# Mutations in a minibinder against a DUF4143 domain-containing protein

The target is a DUF4143 domain-containing protein.

Target sequence: MKLSKDTVIRYVAELEAAYVLFSLRNTRDKFAERESNPKQYFSDSGILNLFLLNKDSALLENLVAISLRRKYGENVGYFFEPTKNIDLDFYVPDQEFVVQACYSMDDPMTREREIKSIINFSRSYPHSQRRYCIVTHATEETINTGNVEIHVTPLWKFLLEL

Starting binder sequence: DPVELLLDQASSIKNEEDLENYIEAIFDFIKELEDDDDDDDDEEEIEEVIIVAPEVIANAAEKLRKKKQ

Backbone model:
Amino acid sequence: MKLSKDTVIRYVAELEAAYVLFSLRNTRDKFAERESNPKQYFSDSGILNLFLLNKDSALLENLVAISLRRKYGENVGYFFEPTKNIDLDFYVPDQEFVVQACYSMDDPMTREREIKSIINFSRSYPHSQRRYCIVTHATEETINTGNVEIHVTPLWKFLLEL
Amino acid sequence: DPVELLLDQASSIKNEEDLENYIEAIFDFIKELEDDDDDDDDEEEIEEVIIVAPEVIANAAEKLRKKKQ
Repeated sequence: MKLSKDTVIRYVAELEAAYVLFSLRNTRDKFAERESNPKQYFSDSGILNLFLLNKDSALLENLVAISLRRKYGENVGYFFEPTKNIDLDFYVPDQEFVVQACYSMDDPMTREREIKSIINFSRSYPHSQRRYCIVTHATEETINTGNVEIHVTPLWKFLLEL
Repeated sequence: DPVELLLDQASSIKNEEDLENYIEAIFDFIKELEDDDDDDDDEEEIEEVIIVAPEVIANAAEKLRKKKQ
């Protein structure tokens, strides 16, 4: 079932009023860009895609976002650099903590995409003490690949250990 | 109202197993309603859950975390 554009816009406004939805900045860019234009934080196409594509993923991702924001404040952002094939849902620079939100990794294409972004990020922006986490609805595993260790954790456990 | 009952069940979360089961119940509810393409009322129920459940679950998890301190 698809939501109308007007319905999605109303839900975005309701989520902001309920303090569920908030803006994240691309942490790739300089800090000064956090100040200049609030409309860049709420790209209509980005928010619309979240609610139109997959409701399970939207709920899981939004819950991860709220939880990270409550703990780390404005340090939580995303990291998007398509020229290097990097698309990280969440990055907390002061903690060197990367979190991907992925309802299920059962689909090999989805699994490969999530892992590849982490590997590309680790190679382009090396750091010795960075943590990588993929939050799923139920799966727990440890993935060692591309010289990184990625912890896949179920949502309930991520929320309790955060 | 089944949505109100589902969201009110969060007040009964007392341990890790309750939290895990509650999160699973929320996802099962959404999945069950998405499988019924014939009912526009399901869209409103799913939308209400998507709006409210994240805050309800985050609050429950925070309470459990504080008990572990």

All structures and binding changes described here are computed predictions, not measurements.

1. What happens on mutating binder leucine 64 to arginine, where the leucine rests against target Leu160? Prediction: The design ranks far worse than the parent sequence, here the starting binder. No reliable bound arrangement emerges, perhaps because a charged group suits this hydrophobic contact poorly.

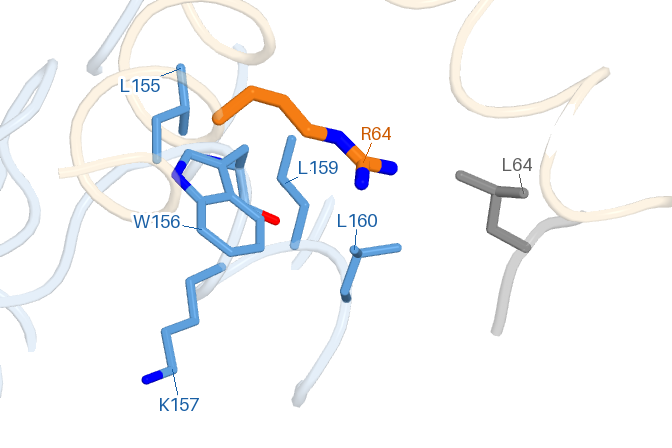
Leucine 64 (gray) to arginine (orange), overlaid on the parent pose, with target residues including Trp156, Leu159 and Leu160 in blue. The close-ups each come from a single predicted structure, whose polar contacts are dashed; the text counts only contacts that most of the models share.

2. Binder Ile30 only grazes target Lys55, Asp56 and Leu59. How does isoleucine 30 to tryptophan fare? Prediction: It scores far below the parent sequence. The binder cannot be placed with confidence, and the bulky indole may simply lack room.

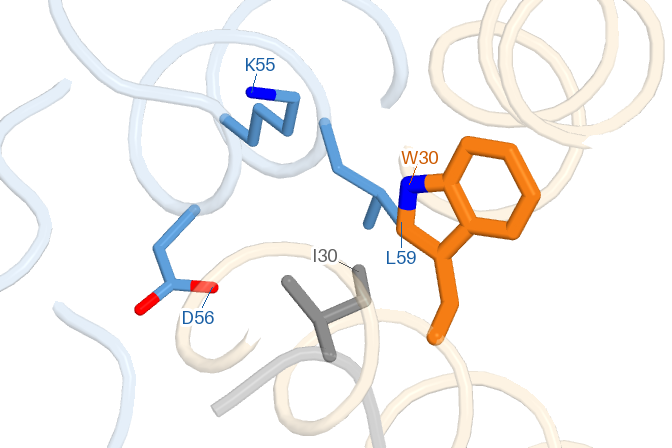
Isoleucine 30 to tryptophan, overlaid on the parent pose beside target Lys55, Asp56 and Leu59.

3. Binder Phe27 nestles among target Asp56, Leu59, Leu60, Tyr103, His137 and Leu155. What follows from phenylalanine 27 to tyrosine? Prediction: The mutation is predicted to be strongly deleterious, leaving the binder's placement uncertain. Tyrosine adds only a hydroxyl, so the pocket probably lacks either the space or a hydrogen-bond partner for it.

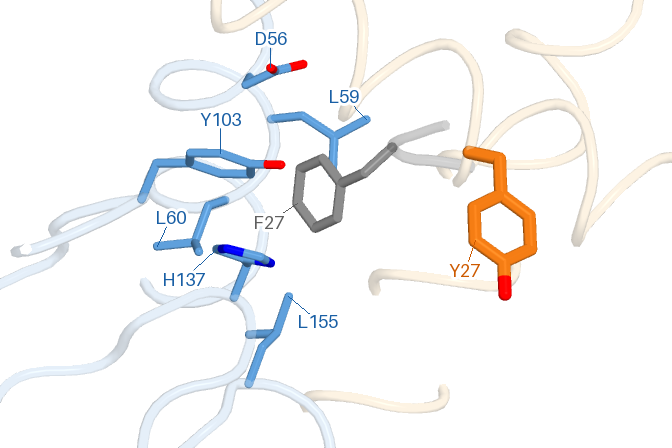
Phenylalanine 27 to tyrosine, overlaid on the parent pose among target Leu59, Leu60, Tyr103, His137 and Leu155.

4. Binder Ala61 sits against target Leu159. What is the effect of alanine 61 to tyrosine? Prediction: This design ranks far lower than the parent sequence and yields no dependable complex. The binder's third helix likely approaches too closely here to accommodate a ring.

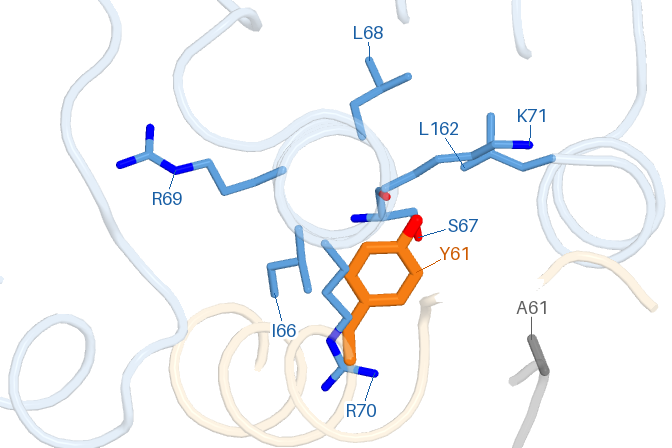
Alanine 61 to tyrosine, overlaid on the parent pose near target Ile66, Ser67, Arg70 and Leu162.

5. Binder Glu43, in the third helix, has no consistent partner on the target. Does glutamate 43 to leucine matter? Prediction: The design ranks better and becomes the parent sequence. Leu43 also lacks a consistent partner in this design, so the contacts do not explain the gain.

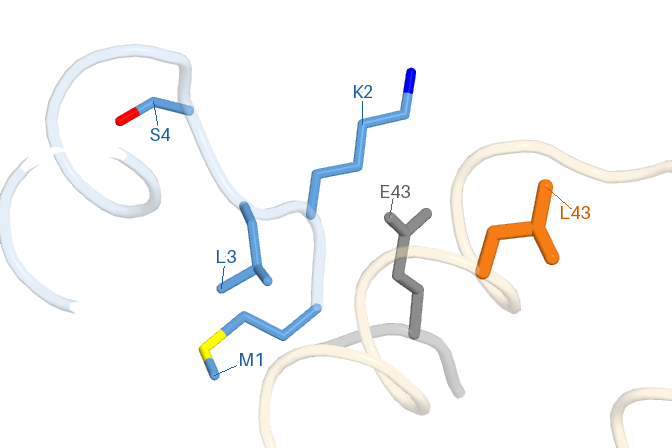
Glutamate 43 to leucine, with target Met1, Lys2, Leu3 and Ser4.

6. Binder Arg65 hydrogen-bonds to the backbone of target Leu159 and leans on target Leu160. How does arginine 65 to leucine compare? Prediction: It scores far below the parent sequence, with no trustworthy bound structure. A leucine side chain cannot donate that hydrogen bond, which may help anchor this end of the helix.

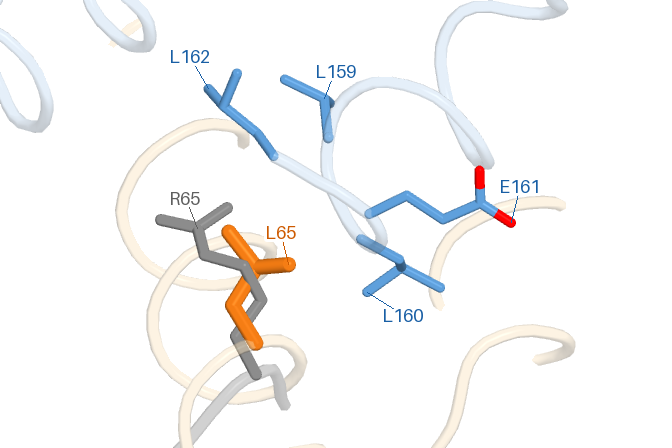
Arginine 65 to leucine, overlaid on the parent pose beside target Leu159 and Leu160.

7. Binder Glu62 forms a salt bridge with target Arg70. What does glutamate 62 to leucine do? Prediction: The design ranks far worse than the parent sequence. Leu62 finds no lasting contact, so the charge pair appears to be lost without compensation.

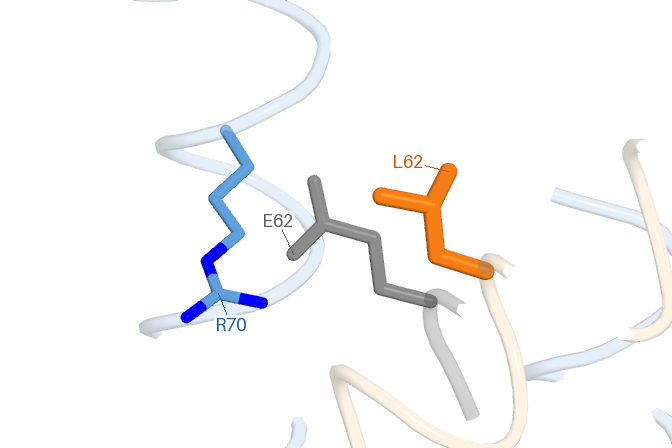
Glutamate 62 to leucine, with target Arg70.

8. Binder Ala58 lies just within reach of target Leu63, Ile66, Ser67 and Arg70. Where does alanine 58 to valine rank? Prediction: It ranks lower than the parent sequence. Val58 meets target Ile66 and Arg70, and binder Pro54 gains contact with target Leu59. Crowding, or valine's weaker preference for helices, may outweigh the added packing.

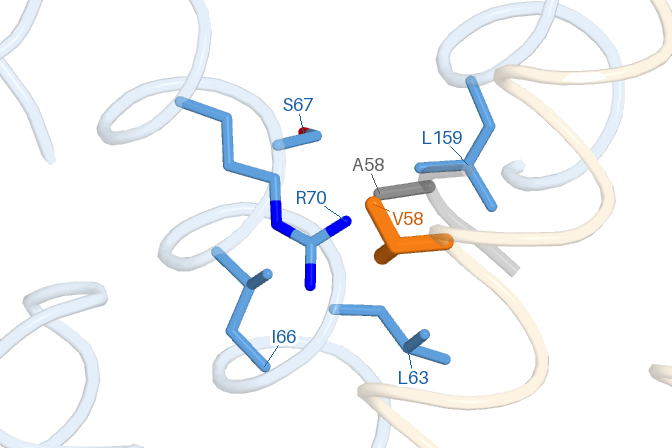
Alanine 58 to valine, with target Leu63, Ile66, Ser67 and Arg70.

9. The parent sequence still pairs binder Glu62 with target Arg70. What about glutamate 62 to tryptophan? Prediction: The mutation is predicted to be deleterious. Trp62 holds no stable contact, and the binder shifts on the target. As with leucine, the missing salt bridge is the likely cost.

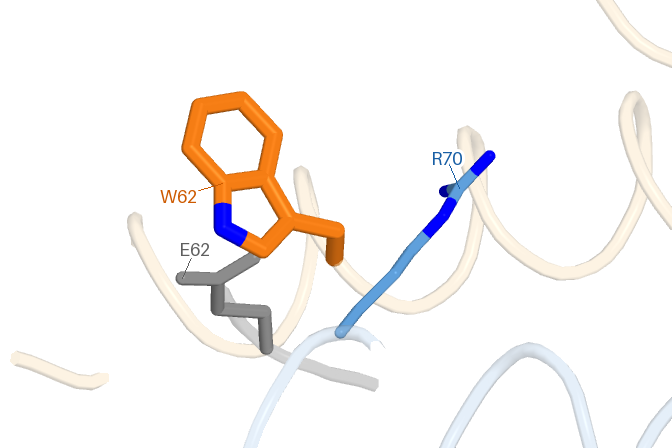
Glutamate 62 to tryptophan, with target Arg70.

10. Binder Asp41 brushes target Lys2. What comes of aspartate 41 to glutamate? Prediction: The mutation is predicted to be neutral and is not kept. Glu41 has the same charge and no persistent target contact, suggesting that this position contributes little.

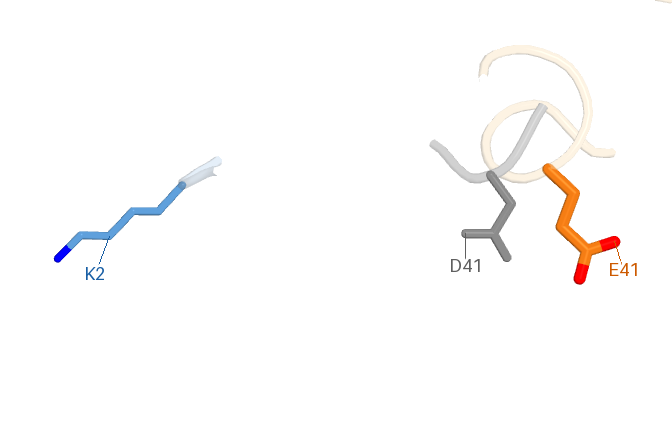
Aspartate 41 to glutamate, with target Lys2.

11. Binder Glu47 makes no sustained contact with the target. How does glutamate 47 to phenylalanine fare? Prediction: It scores above the parent sequence and is carried forward alongside Leu43. Phe47 settles against target Tyr11, Leu15 and Leu48, probably covering a hydrophobic patch that glutamate cannot use. Binder Ile50 also gains a backbone hydrogen bond to target Tyr19, while binder Ile51 and Pro54 pick up target Glu14 and Leu59, respectively.

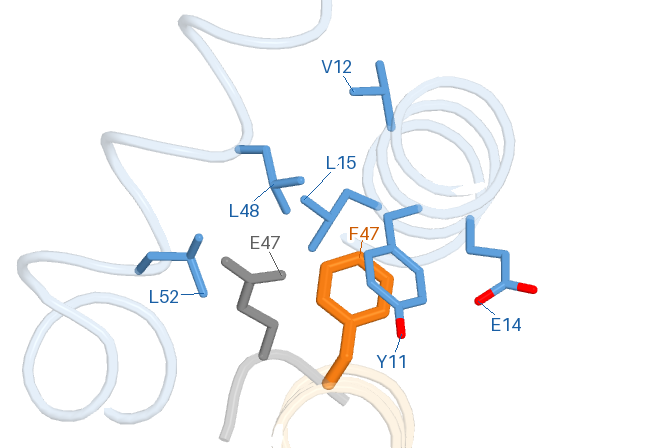
Glutamate 47 to phenylalanine, with target Tyr11, Leu15, Leu48 and Leu52.

12. Binder Ala58 still only skims target Leu63, Ile66, Ser67 and Arg70. What results from alanine 58 to leucine? Prediction: The design ranks far lower than the parent sequence. Leu58 presses against all those residues, and binder Phe47 gains target Phe51. Together with valine, this suggests that extra bulk here hinders the seating of the helix even as it adds contacts.

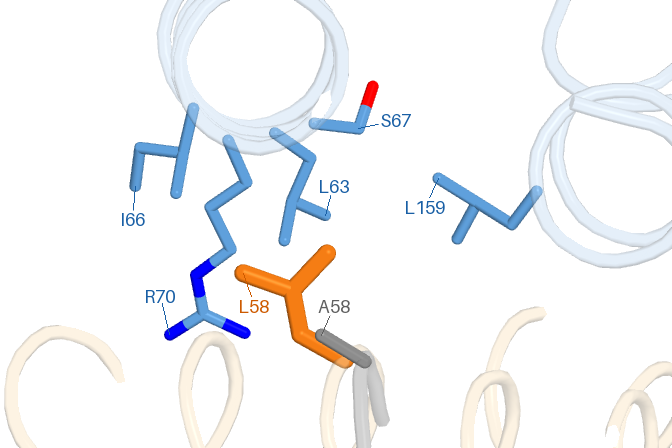
Alanine 58 to leucine, with target Leu63, Ile66, Ser67 and Arg70.

13. Binder Ile51 lies against target Glu14, Leu15 and Ala18. What happens with isoleucine 51 to glutamine? Prediction: It ranks worse than the parent sequence. Gln51 retains only Ala18. Binder Leu43 gains target Tyr11, but binder Phe47 loses target Leu48, and the hydrogen bond to target Tyr19 disappears. A polar side chain seems to loosen this largely hydrophobic cluster.

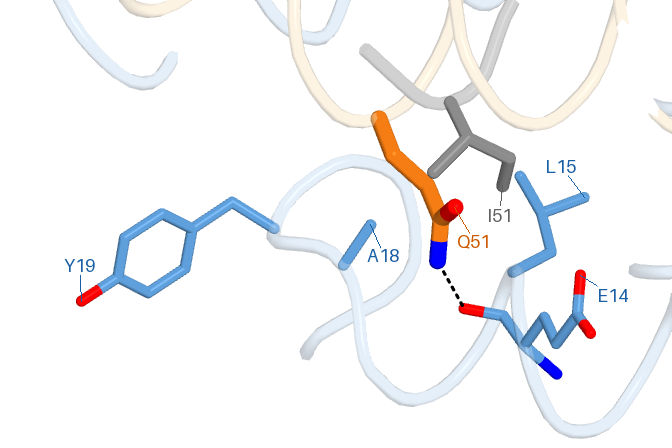
Isoleucine 51 to glutamine, with target Glu14, Leu15, Ala18 and Tyr19.

14. Binder Glu55 makes a salt bridge with target Arg70. What does the charge reversal of glutamate 55 to arginine bring? Prediction: The design ranks about level with the parent sequence, which is retained. Arg55 makes only glancing contact with target Ala18, Ile66 and Arg70. This bridge appears dispensable, possibly because binder Glu62 can still pair with the same arginine.

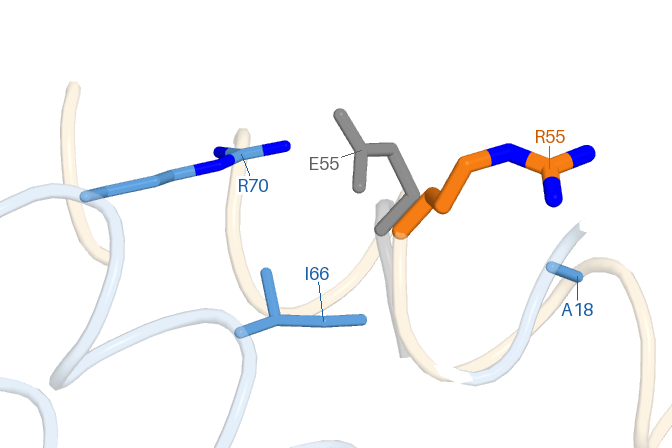
Glutamate 55 to arginine, with target Ala18, Ile66 and Arg70.

15. In the current parent sequence, binder Leu43 reaches target Met1, Leu3 and Leu52. How does leucine 43 to isoleucine compare? Prediction: The mutation is predicted to be neutral, and leucine stays. Ile43 contacts only target Leu3, so the exact packing here seems to matter little.

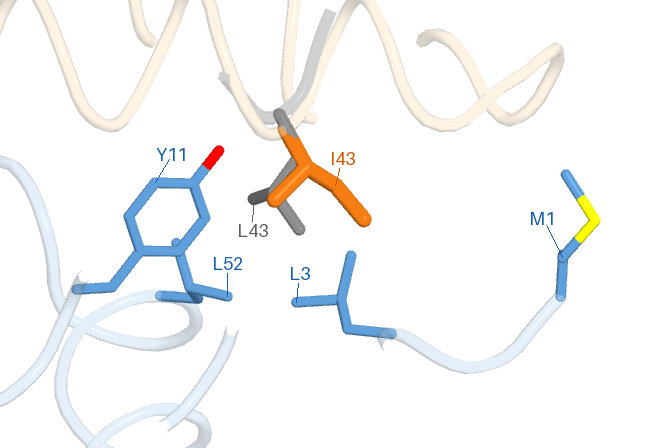
Leucine 43 to isoleucine, with target Met1, Leu3, Tyr11 and Leu52.

16. Binder Ile26, in the second helix, lightly touches target Leu59. What is the effect of isoleucine 26 to phenylalanine? Prediction: It scores far below the parent sequence. Phe26 touches Leu59 just as lightly, but other contacts change. Target Leu59 trades binder Phe27 for Ile30, and target Ile66 gains binder Glu55. Binder Glu34 loses its salt bridge to target Lys55, and binder Leu43 loses target Met1. The larger ring may disturb how the helices sit.

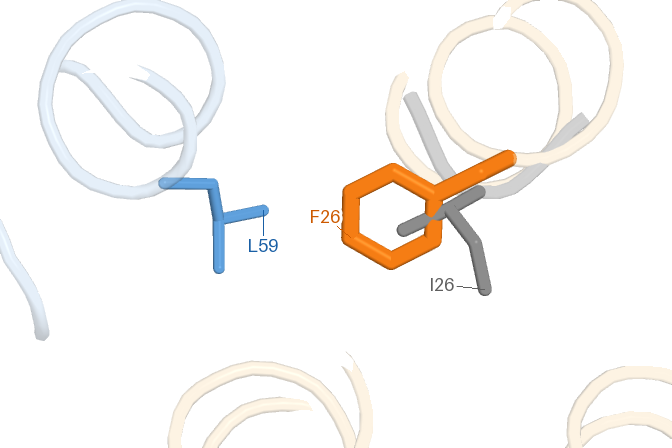
Isoleucine 26 to phenylalanine beside target Leu59, with the parent binder overlaid on the new pose.

The best design combines glutamate 43 to leucine with glutamate 47 to phenylalanine. It ranks far better than the starting binder, and its interface is predicted with confidence.

Final sequence: DPVELLLDQASSIKNEEDLENYIEAIFDFIKELEDDDDDDDDLEEIFEVIIVAPEVIANAAEKLRKKKQ

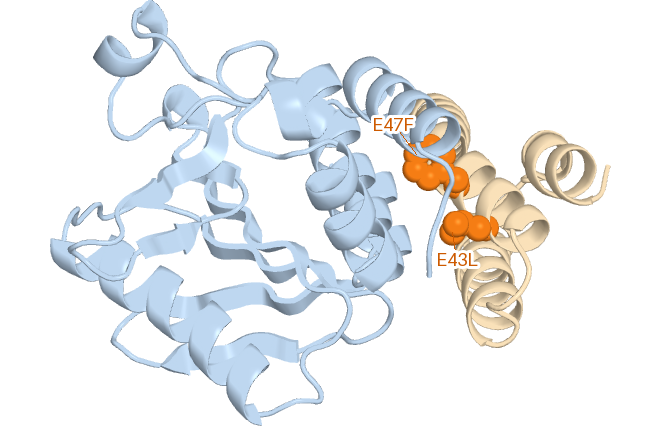
The whole final complex, with the target pale blue, the binder pale orange, and binder Leu43 and Phe47 as orange spheres.

The predictions favor a closely fitted hydrophobic face across the binder's second and third helices. On the second, position 27 calls for phenylalanine over tyrosine, against target Leu59, Tyr103 and Leu155. Binder Leu19 and Ile23 cover target Trp156, though neither is tested. On the third, the preferred residues are phenylalanine at 47 and isoleucine at 51 around target Leu15, leucine or isoleucine at 43, and leucine at 64 against target Leu160.

The favored polar anchors are binder Glu62, paired with target Arg70, and binder Arg65, bonded to the backbone of target Leu159. Binder position 55 tolerates either charge, and 41 accepts either acidic residue. The predictions disfavor hydrophobic replacements for those anchors, added polarity at binder positions 27, 51 and 64, and larger side chains at 26, 30, 58 and 61, even where the extra bulk makes more contacts.